The target is a hemerythrin-like domain-containing protein from Micromonosporaceae.

Target sequence: MNLPPLPPTGGETPGRSIVDLVNRQHRELLALLELDRSDDKVKSVIVAATSRHLCAEEQYLYPAIRAAVPGGEELADRELAEDQALLRLLGEEDLDSAAEAIRRHVAADAEELLPMLEQMVPPEDLIRLGNRMETAAEAAPTRPHPATPSTPPWNKVVDPLVGVVDKVRDVVTARTTYTRDL

Starting minibinder: SEEILRLISRALMEIYIFGGDNDEEAYEKVRSLVKEGKYKEAVEILKEAVKYAKPSVKEKAKKIIKKIEEKLQ

The predicted pose of the binder on its target:
Amino acid sequence: MNLPPLPPTGGETPGRSIVDLVNRQHRELLALLELDRSDDKVKSVIVAATSRHLCAEEQYLYPAIRAAVPGGEELADRELAEDQALLRLLGEEDLDSAAEAIRRHVAADAEELLPMLEQMVPPEDLIRLGNRMETAAEAAPTRPHPATPSTPPWNKVVDPLVGVVDKVRDVVTARTTYTRDL
Amino acid sequence: SEEILRLISRALMEIYIFGGDNDEEAYEKVRSLVKEGKYKEAVEILKEAVKYAKPSVKEKAKKIIKKIEEKLQ
Repeated sequence: MNLPPLPPTGGETPGRSIVDLVNRQHRELLALLELDRSDDKVKSVIVAATSRHLCAEEQYLYPAIRAAVPGGEELADRELAEDQALLRLLGEEDLDSAAEAIRRHVAADAEELLPMLEQMVPPEDLIRLGNRMETAAEAAPTRPHPATPSTPPWNKVVDPLVGVVDKVRDVVTARTTYTRDL
Repeated sequence: SEEILRLISRALMEIYIFGGDNDEEAYEKVRSLVKEGKYKEAVEILKEAVKYAKPSVKEKAKKIIKKIEEKLQ
């Protein structure tokens, strides 16, 4: 019987920094883009993984950028607009264009947002952000919903509700939504 | 000035990100006041917000706000 690790007491925060988590999610997305996109299971996993990732960043990464990074409001607004465009491409099933948008998204985070956040936010809080983002990603919608709120506070309420609806639809239609199931 | 800005950012994160406060107007007003250099007014909004903060973040947010007030003296 395996039990989850207990959280540390006192001055340590268990978990993974949001920087490390985002980079791991990006490596997953980029690996998915190397698979055969004519495969319906690959398509559905790209859509679901990207939807979860963007939802979680909108709830935790971009608000942290706004709060902590000089010039962060402009960076966050730009990336939110790019996320909406990417979600529309996913909804249209234009996965070749979506792949290019995903690569741009990965580069922007790696070159601008994540380094700036890491300079301004203490390591303990980066871990707290990562833990929240990981939970948000698991509860997130698995389908693109560009008309729902993309910023706090309402996205934190709406996204888990839509996520439940999407997951029920995924089960009923036997849709593959996790990389591990490919 | 740099330290005050960093502390205000940390208080915003505690109250609105980690504490989940839904008062978007207060959040944006704090950010606007900070851009205008009106730190004392921004702190007064933060002090009001922390009264309603979740227990999990309240003590840390209060300590941060107290540090900001000390720097403004």

All structures and binding effects here were computed rather than measured, and they may be mistaken.

## Candidate 1: M13Y/E14A

For predicted binding, M13Y/E14A was very harmful, leaving no reliable bound structure. In the starting design, both positions faced the target from the first helix: M13 rested against target V121 and L129, while E14 formed a salt bridge with target R128. A rigid tyrosine may have fitted poorly, and alanine cannot pair with a charge, but the two effects could not be separated.

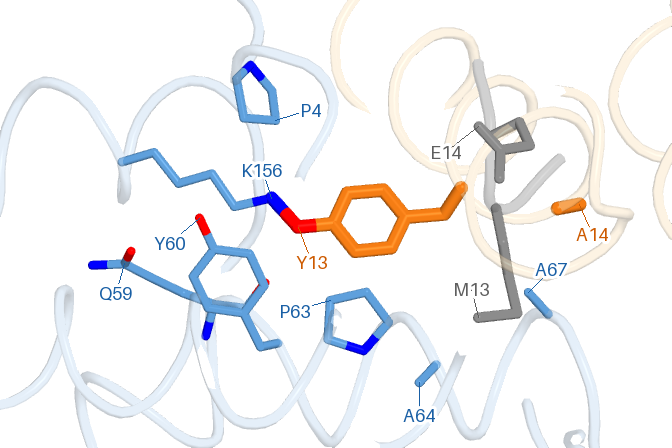
M13Y/E14A near target Y60, P63, A64 and A67, with old side chains in gray, new ones in orange and target residues in blue. Each close-up shows one of several predicted models, with close polar atoms joined by dashes; the description keeps to bonds found in a majority of the models.

## Candidate 2: F18Q

F18Q produced much looser predicted binding than the starting design, again without a trustworthy pose. The binder's F18 had lain against target D125, R128, L129 and R132. Arginine side chains offer a ring broad surfaces to rest on, and polar glutamine probably could not use them as well.

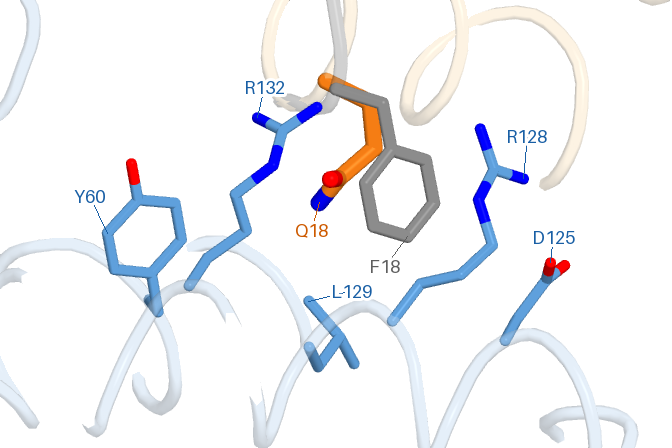
F18Q laid onto the earlier pose, with target D125, R128, L129 and R132.

## Candidate 3: E28K

When E28K was introduced, predicted binding improved. On the binder's second helix, E28 had sat near another negative charge, target E73. Lysine turned that likely repulsion into a salt bridge, which apparently outweighed the loss of binder R31's bridge to the same glutamate. This candidate became the current lead.

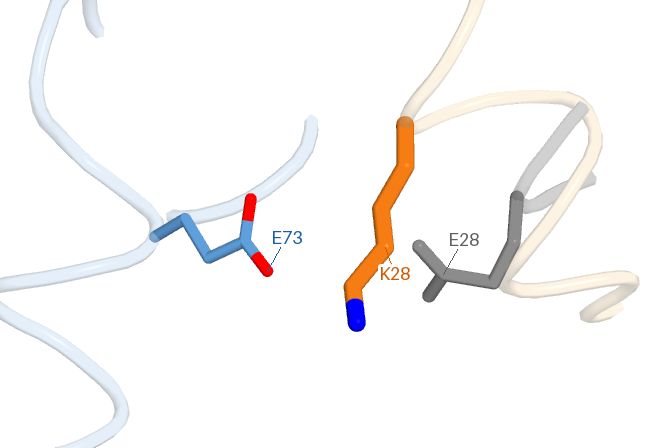
E28K beside target E73.

## Candidate 4: I17V/F18S

With I17V/F18S, modelled binding deteriorated sharply versus the current lead, and no convincing complex emerged. The binder's I17 had touched target P63 and A67. Both substitutions removed hydrophobic surface, but losing the F18 ring was the stronger suspect, given candidate 2.

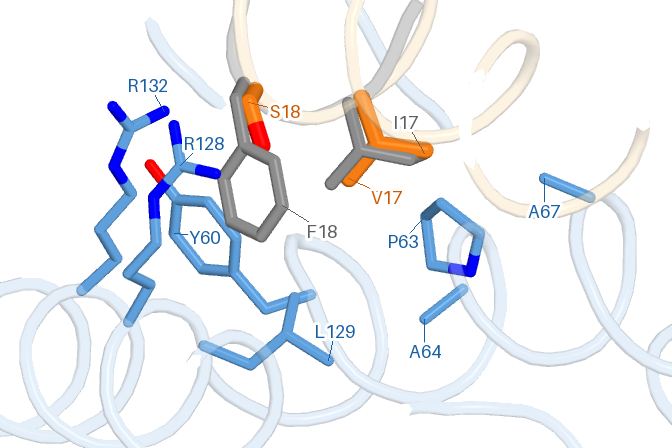
I17V/F18S laid onto the earlier pose, with target P63, A67, R128, L129 and R132.

## Candidate 5: S9M/Y16M

The S9M/Y16M variant was expected to bind more weakly than the current lead. Binder S9 had hydrogen-bonded to the backbone of target A68. Methionine touched target A67 and A68 but lost that bond, and binder M13 slipped away from target A68 and L129, perhaps through crowding. Position 16 made no lasting contact with either side chain, though an indirect effect remained possible.

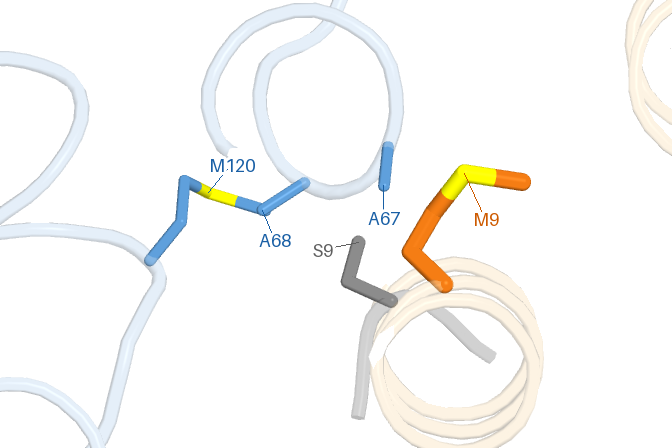
S9M with target A67, A68 and M120.

## Candidate 6: F18W/R31Y

F18W/R31Y was highly detrimental to predicted binding and gave no dependable pose. The binder's R31 had only grazed the target between R66 and P70, whereas F18 was well seated. Tryptophan may have been too bulky for the phenylalanine's place, although the new tyrosine could also have contributed.

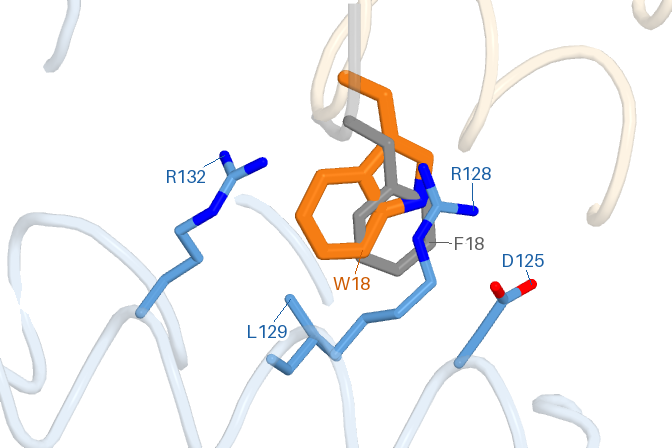
F18W with target D125, R128, L129 and R132.

## Candidate 7: R6E/F18L

Compared with the current lead, R6E/F18L gave looser modelled binding. Binder R6 had hydrogen-bonded to the backbone of target Q119 and leaned on M120; glutamate did neither. Leucine at position 18 kept target R128, L129 and R132 but lost D125, suggesting an incomplete stand-in for the ring. Either substitution could have been responsible.

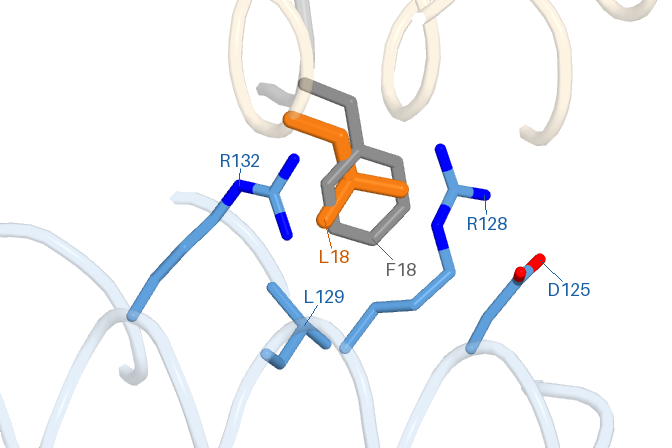
F18L with target D125, R128, L129 and R132.

## Candidate 8: L5F/N22H

Once L5F/N22H was introduced, predicted binding improved greatly. Binder L5 had only brushed target M120, but phenylalanine reached A68, V69, P70 and M120, a nonpolar patch well suited to a ring. In the loop after the binder's first helix, H22 met target P153 where N22 had met P152. The added hydrophobic contact offered a plausible explanation, though neither substitution was tested alone. Both entered the current lead.

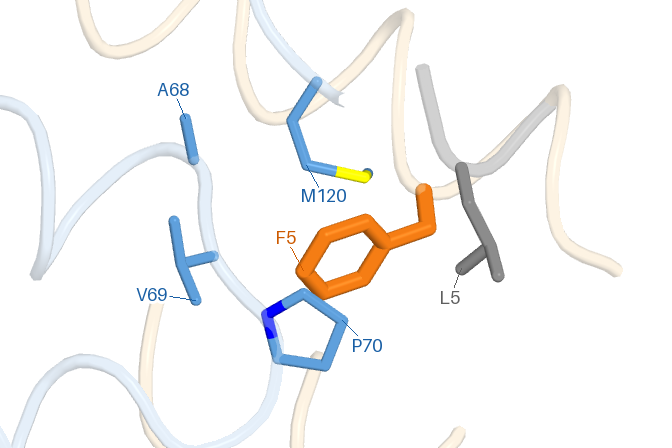
L5F with target A68, V69, P70 and M120.

## Candidate 9: M13T/E24K

With M13T/E24K, computed binding fell far below that of the current lead. Short, polar threonine lost methionine's hold on target V121 and L129 and only skimmed A67. Binder K24 gained a hydrogen bond to target T151, which glutamate had merely brushed, but that probably could not repay the lost hydrophobic contact.

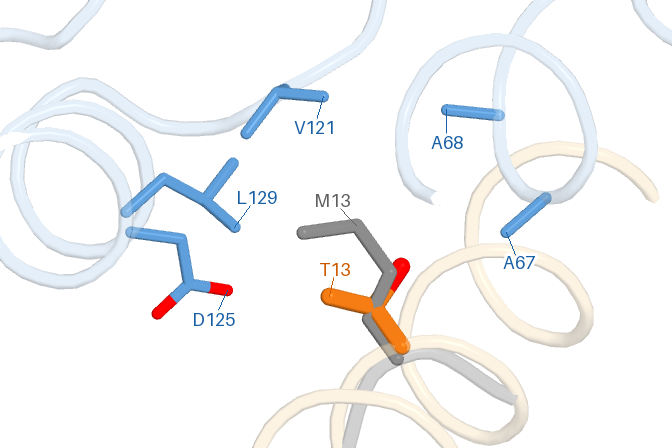
M13T with target A67, V121 and L129.

## Candidate 10: E24D/Y27R

The E24D/Y27R variant was predicted to bind more strongly than the current lead. Binder Y27 had hydrogen-bonded to the backbone of target P63. Arginine instead lay along target R66 and A67 and formed a salt bridge with E73, despite R66's like charge. Binder D24 made no sustained contact, so the new bridge was the likelier source of the gain. Both substitutions were carried forward.

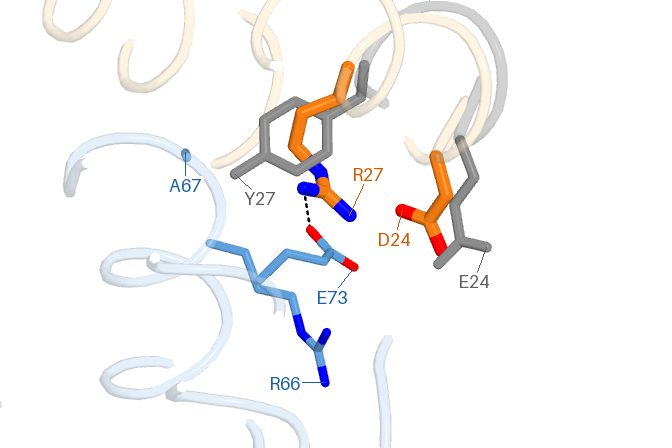
E24D/Y27R with target R66, A67 and E73, the old binder laid onto the new pose.

## Candidate 11: F18W/H22V

In the predictions, F18W/H22V was harmful to binding. Tryptophan stayed against target R128, L129 and R132, but lost D125 and the backbone hydrogen bond that F18 had made to R132. Valine gave up histidine's contact with target P153, although binder D21 picked that proline up. The larger ring seemed no better a fit, but the loop change may have shared the blame.

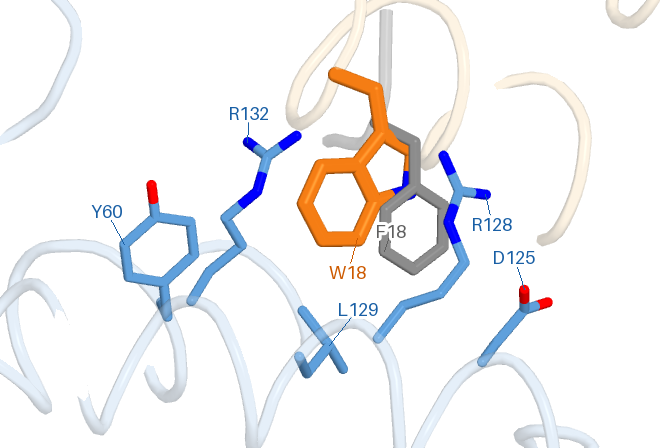
F18W with target D125, R128, L129 and R132.

## Candidate 12: I17E/R31G

Relative to the current lead, I17E/R31G produced far looser predicted binding. Binder I17 had covered target P63, A64 and A67. Glutamate put a charge against P63, A64 and L129, where shedding water was probably costly. Glycine removed binder R31's hydrogen bond to the backbone of target A67 and may also have loosened the second helix.

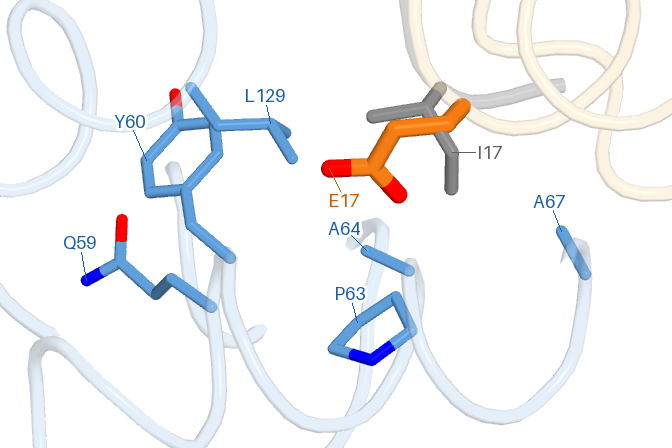
I17E with target P63, A64, A67 and L129.

## Candidate 13: I17T

When I17T was introduced alone, modelled binding weakened. Threonine kept target P63 and A64 but lost A67, while binder M13 lost target L129. New hydrogen bonds, from its side chain to target P63's backbone and from its backbone to target K156, did not compensate. This site appeared to prefer a nonpolar residue.

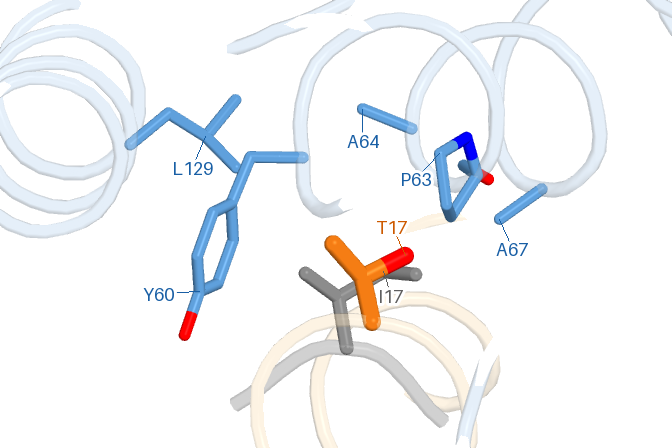
I17T with target P63, A64, A67 and L129.

## Candidate 14: I17V/R31K

With I17V/R31K, predicted binding improved over the current lead. Binder R31 had hydrogen-bonded only to target A67's backbone, whereas lysine reached the backbones of R66, A67 and V69. These lie where a target helix ends, and the free carbonyls at such an end suit a positive charge. Valine touched only target P63 but kept position 17 nonpolar. Lysine plausibly drove the gain, though it was not tested alone, and both substitutions joined the current lead.

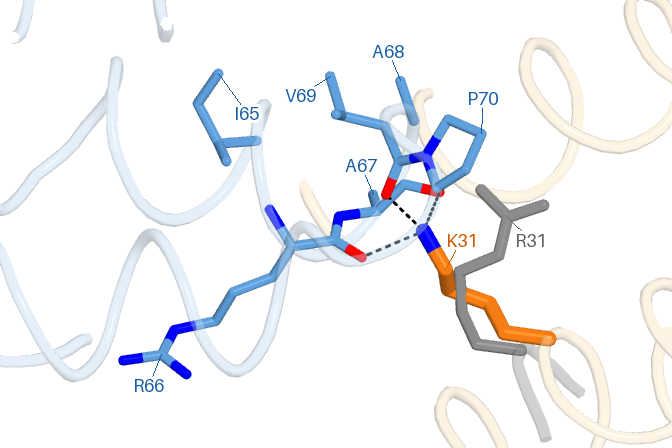
R31K with target R66, A67 and V69.

## Candidate 15: R6I/E14S

The R6I/E14S variant was expected to bind far more weakly than the current lead. Isoleucine lost arginine's hydrogen bond to target Q119 and scarcely reached M120. Serine lost the salt bridge to target R128, and binder F18's backbone bond to target R132 vanished too. Removing glutamate's like-charge pairing with target D125 apparently could not offset these losses.

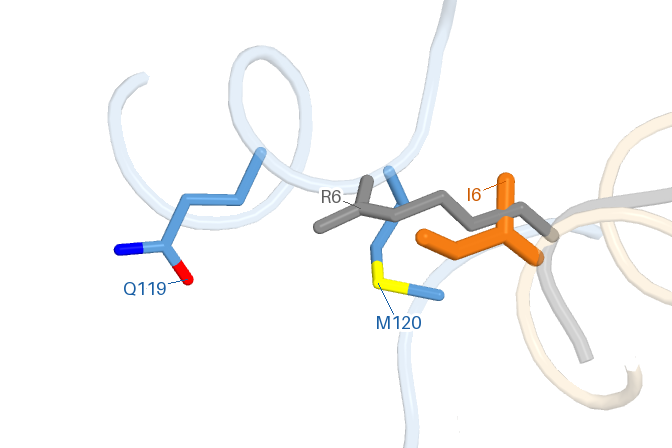
R6I with target Q119 and M120.

## Candidate 16: L12F/M13F

For computed binding, L12F/M13F was severely harmful. Binder F12 touched target A67 as leucine had, while F13 kept most of methionine's neighbors but traded target L129 for D125. The binder shifted, and its R6 and S9 lost their hydrogen bonds to the target backbone. The added bulk may have pushed the first helix out of place.

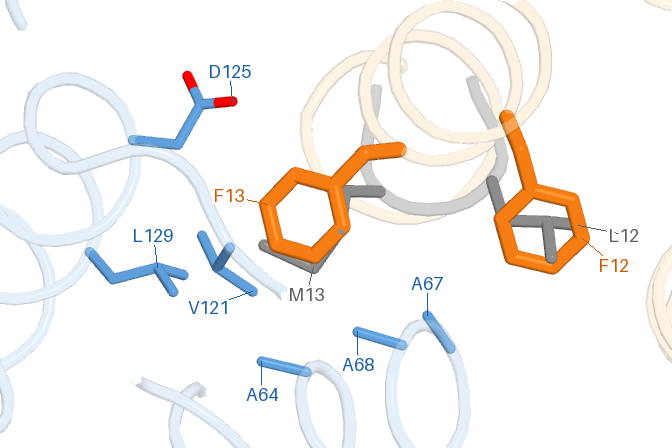
L12F/M13F with target A64, A67, A68, V121, D125 and L129.

## The overall best design

Candidate 14 finished on top, combining L5F/I17V/N22H/E24D/Y27R/K31's parent substitution R31K with E28K. It was predicted to bind far better than the starting design, through a confidently modelled interface.

Final sequence: SEEIFRLISRALMEIYVFGGDHDDEARKKVKSLVKEGKYKEAVEILKEAVKYAKPSVKEKAKKIIKKIEEKLQ

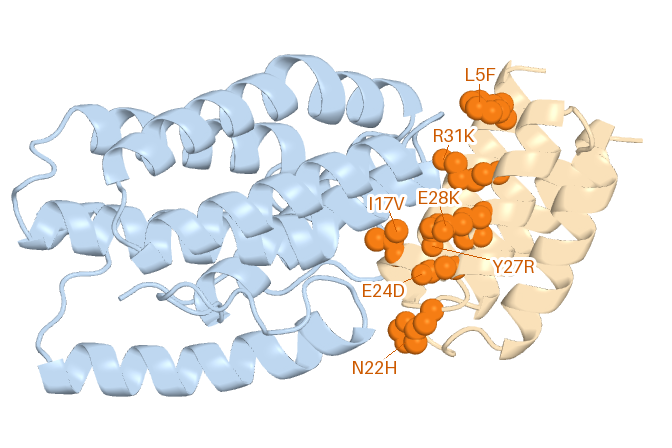
The final complex, with the target in pale blue, the binder in pale orange and side chains that differ from the start as orange spheres.

## What this target wants

The predictions favored a hydrophobic face on the binder's first helix: phenylalanine at 5 against target P70 and M120, flexible methionine at 13 between A68, V121 and L129, valine or isoleucine at 17 against P63, and phenylalanine at 18 against R128, L129 and R132.

Around that face, they favored keeping binder R6 and S9 for hydrogen bonds to the target backbone, E14 for target R128, and H22 beside target P153. On the second helix they favored positive charge, with R27 and K28 pairing with target E73 and K31 meeting the backbone around target A67.

The choices to avoid, by these predictions, were a negative charge at binder position 28, polar residues at 17, and replacements for F18 or M13. Every candidate that altered either of those last two fared worse, although only F18Q was tested on its own.